Antibody variants against a sigma-70 region 4 domain protein

An arginine projects from a helix at the center of this site, and the antibody's third heavy-chain loop gathers around it. The target is an RNA polymerase sigma-70 region 4 domain-containing protein from Bacillaceae, and the binder is an Fv. Every structure and outcome here is computed, and none rests on a binding measurement.

Target sequence: MYDKEAKIRRYSTRYHSLGTSLGVRRLLRDYHTLKERRYDGDYVACDVLTDLEMAISLACLTTRQRQTLALIYIKDLTQKTAAEQLGLRQDTISRHEKAAIQKVAAVYQYWTEIGEGY

Starting Fv: VH: QVQLQQSGPRLVRPSQTLSLTCAISGDSITSPGTWWSWIRQSPSRGLEWLGRTYAGEGGVDDYAVSVKSRITVNPDTSRNQFTLQLNSVTPEDTALYYCARIHHDEKIDAYFPQYWGQGTLVTVSS VL: QSALTQPASVSGSPGQSITISCTGTSSFNIGNYDISWYQQHPDKAPKVLLYENSKRASGVSSRFSGSKSGNTASLTISGLQAEDQADYHCSSVTFDLEEVFGGGTKLTVL

Numbering runs sequentially along each chain, without an antibody scheme. Binder residues are marked heavy or light, and unmarked residues belong to the target.

The central arginine is R64, initially met by heavy D105, heavy I108 and heavy D109 of CDR-H3. CDR-H1 and CDR-H2 face E84 and Q85, while the light chain covers the helical surface around T63, R66 and A70. Each round makes one mutation in the baseline, the best design so far, and only a mutation that ranks higher is carried forward.

Round 1. Light Y33K puts a lysine in place of the CDR-L1 tyrosine that lies against R66. The variant ranks lower than the baseline. It yields no reliable model of the complex, so its contacts are unknown, but trading an aromatic face for a positive charge beside an arginine plausibly costs packing and adds repulsion.

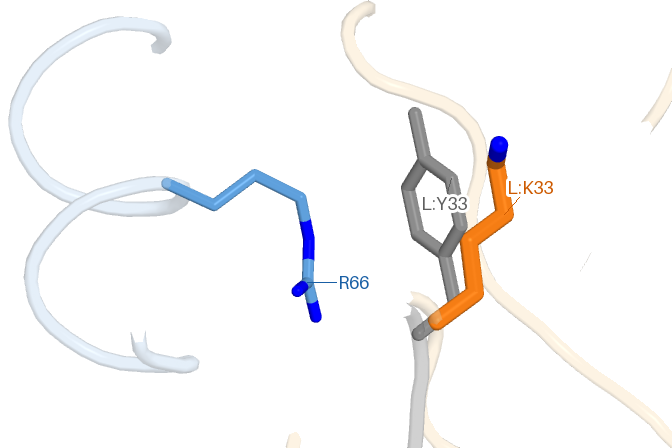
Light Y33K is shown beside R66, with the old side chain in gray, the new one in orange and the target in blue. Here and below, any dashes link polar atoms that lie close in one sampled model; some don't hold up in repeat predictions, and the text doesn't count them.

Round 2. Heavy D109K reverses the charge of a CDR-H3 aspartate that rests on R64. Predicted binding is about the same. The lysine lies along T63 and R64, and its backbone hydrogen bonds to Q67, while heavy E106 leaves L88 and heavy I108 loses its backbone bond to R64. Gains and losses may simply cancel.

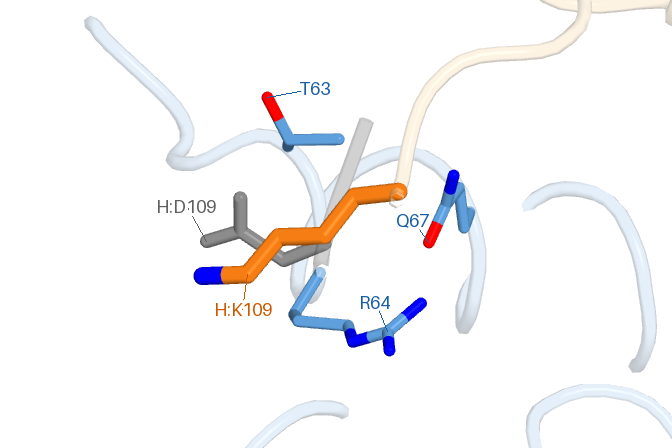
Heavy D109K is shown with T63, R64 and Q67.

Round 3. Heavy D109E lengthens that same aspartate against R64 by a methylene. This variant outperforms the baseline in silico and replaces it. The glutamate gains and loses the same contacts as the lysine, but also forms a salt bridge with R64, and light D34 pairs with R66. The likely advantage is reaching T63 without bringing a positive charge up to R64.

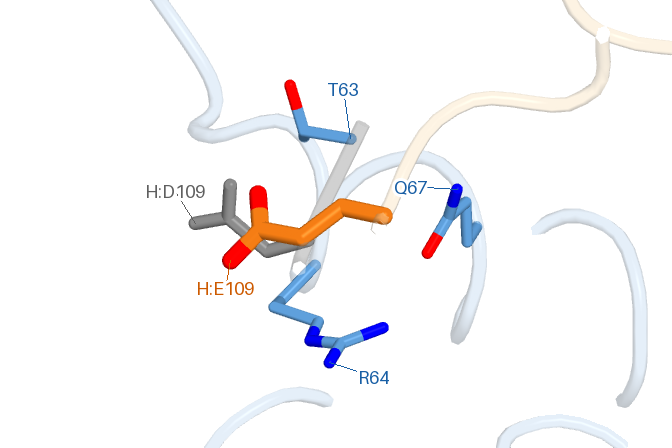
Heavy D109E appears alongside T63, R64 and Q67.

Round 4. Light N32H changes a CDR-L1 asparagine that hydrogen bonds to S57 and, through its own backbone, to R66. The ranking hardly moves. Histidine keeps the bonds to the S57 backbone and R66 and leans on S57. Elsewhere, the CDR-H3 contacts lost in round 3 return, while the salt bridges to R64 and R66 disappear, which looks like an even exchange.

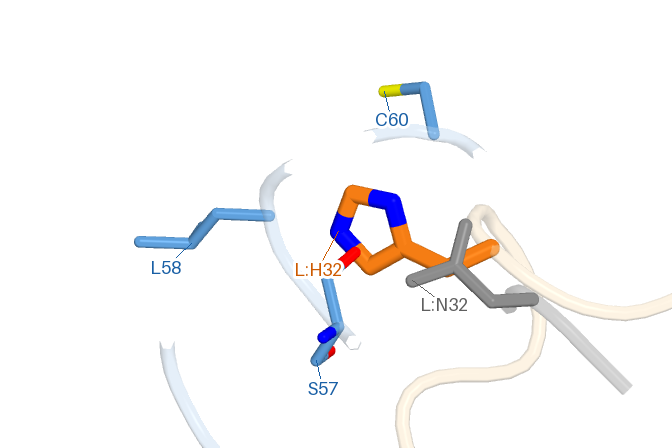
Light N32H is drawn with S57, L58 and C60.

Round 5. Light D34L removes a CDR-L1 carboxylate that hydrogen bonds to T63, sits against it and pairs with R66. The variant performs on a par with the baseline in silico. Leucine retains only the packing with T63, while heavy Y54 picks up contacts with E84. Either the lost polar interactions are worth little, or the distant adjustments compensate.

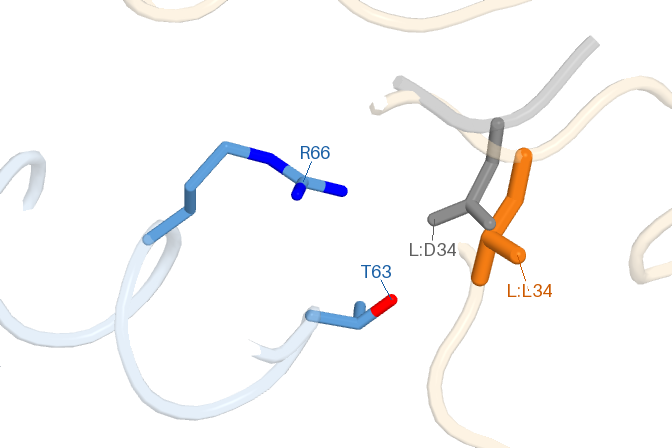
Light D34L is shown near T63 and R66.

Round 6. Heavy E109Q neutralizes the glutamate that lies across T63 and forms a salt bridge with R64. Predicted binding is essentially unchanged, and glutamate stays. Glutamine loses the salt bridge but preserves the packing and the backbone bond to Q67. This suggests that the gain in round 3 owes more to length and fit than to negative charge.

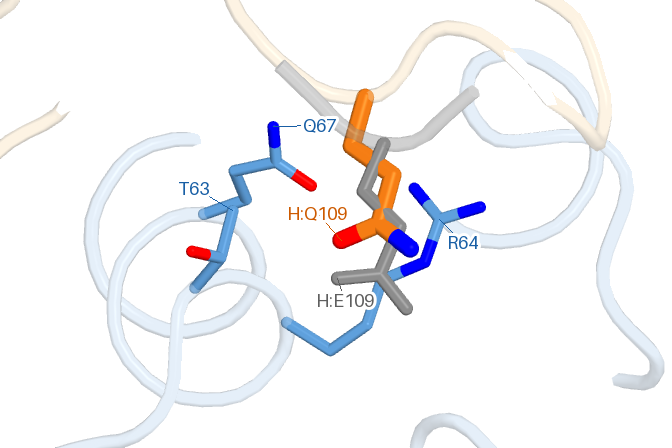
Heavy E109Q is drawn among T63, R64 and Q67.

Round 7. Heavy E106Y places an aromatic ring at a CDR-H3 position that only grazes R64 and G87. Predicted binding is far weaker, and no dependable bound arrangement emerges. The glutamate's sparse contacts do not explain so large a loss. Perhaps the ring cannot be accommodated, or the acid supports the loop's conformation near R64.

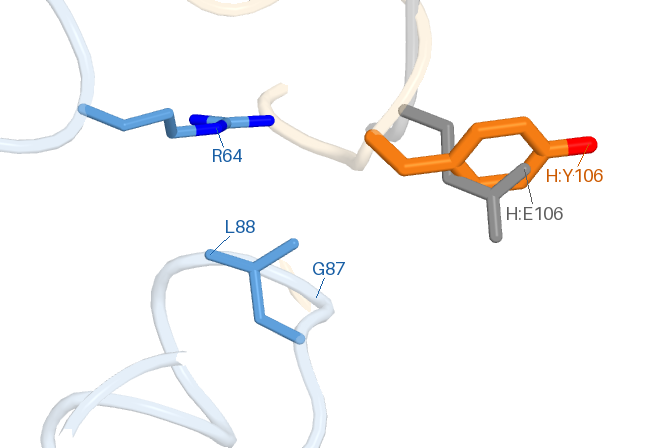
Heavy E106Y is shown with R64, G87 and L88.

Round 8. Heavy G59T adds a branched side chain to a CDR-H2 glycine at the fringe of Q85. The variant ranks level with the baseline. Threonine finds no lasting contact with the target, although heavy Y54 and heavy E57 gain hydrogen bonds to E84. The position is probably too peripheral to matter much.

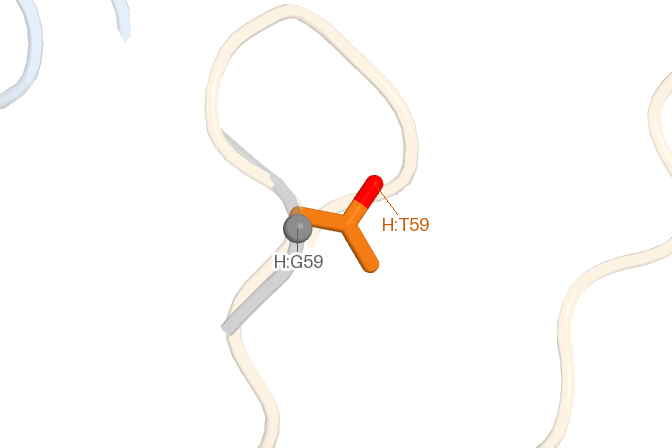
Heavy G59T is shown with no target residue near enough to draw.

Round 9. Heavy D105L substitutes leucine for the CDR-H3 aspartate whose backbone hydrogen bonds to R64. The mutation is predicted to destabilize the complex, and the model is too uncertain to assign contacts. Leucine could in principle make the same backbone bond, so the aspartate may act indirectly, shaping the loop or complementing the arginine's charge.

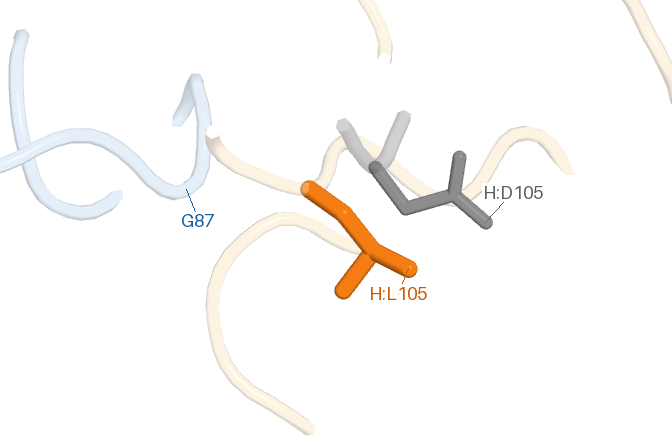
Heavy D105L appears next to G87.

Round 10. Heavy H104T exchanges a CDR-H3 histidine lying against L86 for the smaller threonine. The variant ranks far higher and becomes the baseline. Threonine hydrogen bonds to the L86 backbone, heavy E106 meets L88 again, and heavy Y111 settles against L86. Heavy E109 trades its salt bridge with R64 for a backbone hydrogen bond. A compact polar residue here seems to let the whole loop seat more closely.

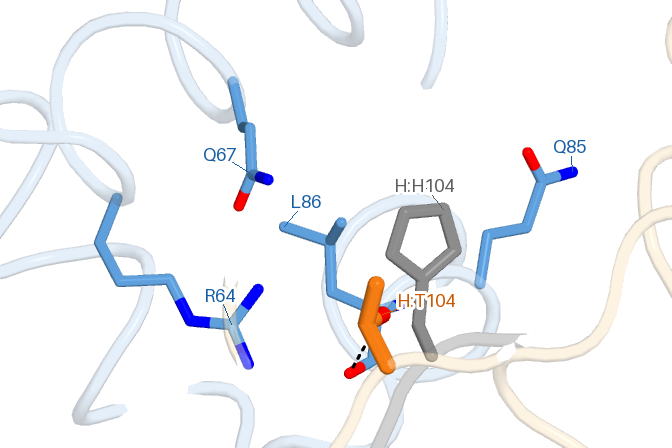
Heavy H104T is drawn with R64, Q67, Q85 and L86.

Round 11. Heavy P32S replaces a CDR-H1 proline that just brushes E84. There is no appreciable change in predicted binding. Serine hydrogen bonds to the E84 backbone, and heavy D62 adds packing against K75. The new bond may do little more than replace one with water.

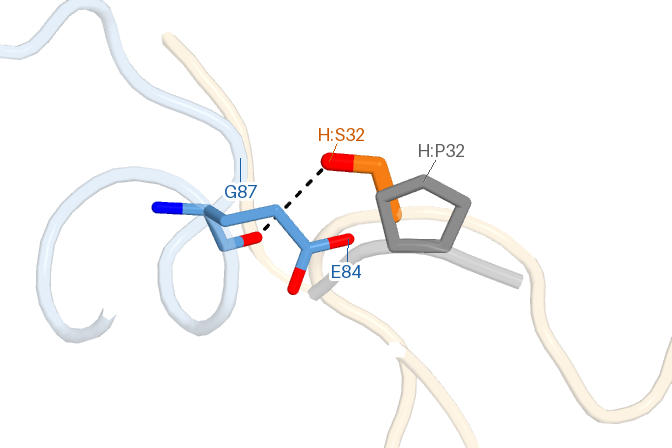
Heavy P32S is shown beside E84 and G87.

Round 12. Heavy D105W introduces tryptophan at the aspartate that holds R64 through its backbone. In silico, the variant underperforms by a wide margin, with no trustworthy placement on the target. Taken with the leucine result, this suggests that the position tolerates hydrophobic bulk poorly, though neither variant separates added size from lost charge.

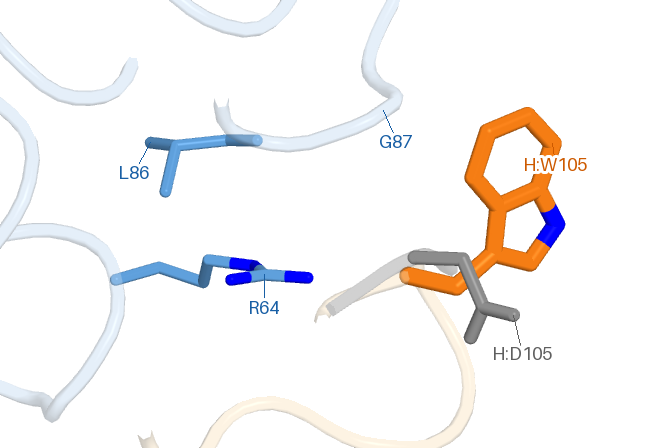
Heavy D105W appears with R64, L86 and G87.

Round 13. Heavy Y111L swaps the CDR-H3 tyrosine resting on L86 for leucine. Predicted binding is stronger, and the mutation joins the baseline. Leucine itself makes only glancing contact with Q67. Heavy T104, however, gives up its bond to the L86 backbone to pack against that residue and hydrogen bond to R64, and light L97 reaches L71. The benefit is probably indirect, with the smaller side chain making room for its neighbors.

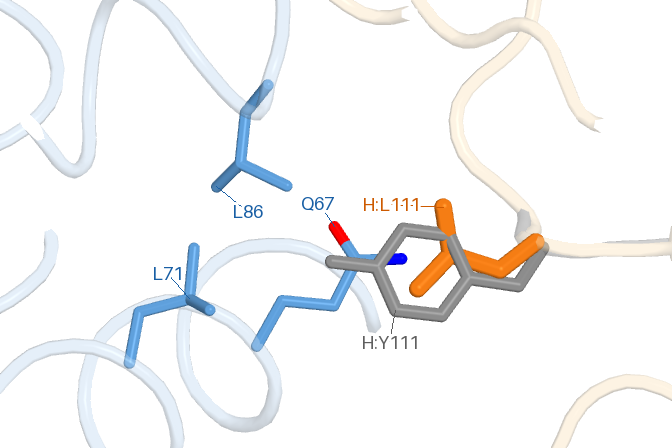
Heavy Y111L is shown with Q67, L71 and L86.

Round 14. Heavy V60T puts a hydroxyl in place of a methyl on the CDR-H2 valine touching L77. The two designs rank about equally. Threonine keeps the contact with L77, presumably because it has nearly the same branched shape.

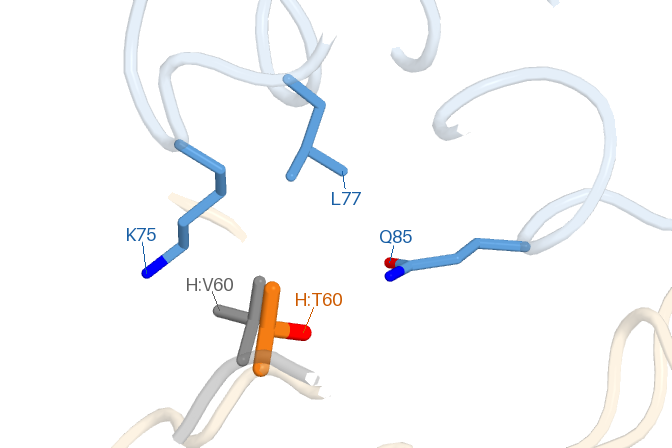
Heavy V60T is drawn near K75, L77 and Q85.

Round 15. Heavy P32H tries histidine at the proline that skims E84. The complex is predicted to be about as stable as before. Histidine lies against E84 and hydrogen bonds to it, but as with serine, an added polar contact at this edge appears to bring little net benefit.

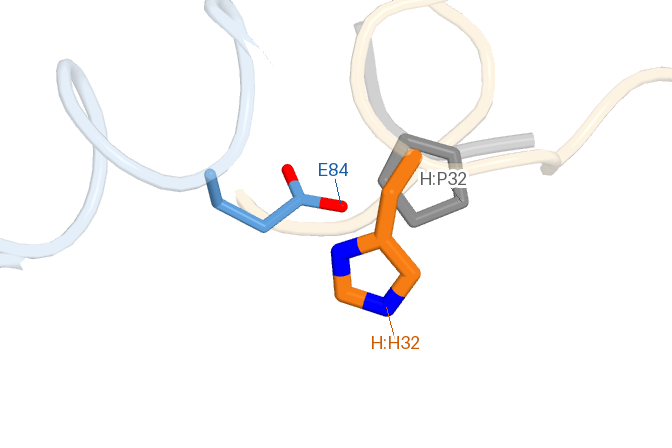
Heavy P32H is shown next to E84.

Round 16. Heavy Y54T shortens a CDR-H2 tyrosine that hydrogen bonds to the E84 backbone and rests against Q85. Predicted binding holds steady, so tyrosine stays. Threonine both touches Q85 and hydrogen bonds to it, while heavy L111 closes on Q67 and light D34 loses its packing with T63. The new contacts apparently make up for the ring.

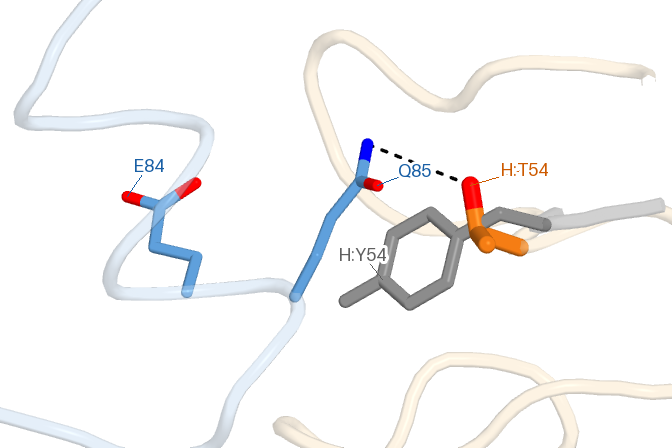
Heavy Y54T appears with E84 and Q85.

The best design overall is the baseline from round 13, carrying heavy H104T, heavy D109E and heavy Y111L. It ranks far higher than the start, and its interface is predicted with confidence.

Final Fv: VH: QVQLQQSGPRLVRPSQTLSLTCAISGDSITSPGTWWSWIRQSPSRGLEWLGRTYAGEGGVDDYAVSVKSRITVNPDTSRNQFTLQLNSVTPEDTALYYCARIHTDEKIEALFPQYWGQGTLVTVSS VL: QSALTQPASVSGSPGQSITISCTGTSSFNIGNYDISWYQQHPDKAPKVLLYENSKRASGVSSRFSGSKSGNTASLTISGLQAEDQADYHCSSVTFDLEEVFGGGTKLTVL

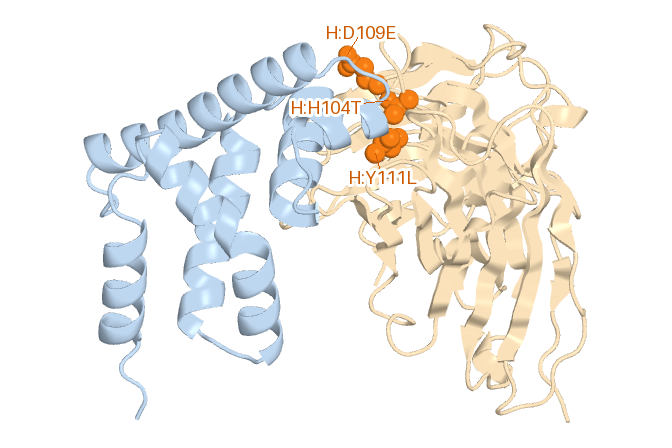
The whole final complex is shown with the target in pale blue, the binder in pale orange and the side chains that differ from the start as orange spheres.

The predictions favor a CDR-H3 that fits closely between R64 and L86. That means a small polar threonine at heavy 104, leucine in preference to tyrosine at heavy 111, and glutamate or glutamine at heavy 109 to span T63 and R64. They also favor keeping the acidic heavy D105 and heavy E106, and the aromatic light Y33 against R66.

Around this core, light F95 and light L97 cover a hydrophobic patch formed by I56, L69, A70, L71 and I74, and heavy W35 lies against L71 and Q85. Heavy D62 and light D96 pair with K75 and K35, respectively. These positions are never varied, so the case for their hydrophobic or acidic side chains rests on modelled contacts alone.

The changes to avoid are bulky, uncharged replacements at heavy 105 and heavy 106, and lysine at light 33. The substitutions tried in CDR-H1 and CDR-H2, and at light 32 and light 34, make little difference. On this surface, the predictions reward the fit of the central loop more than an extra hydrogen bond at the rim.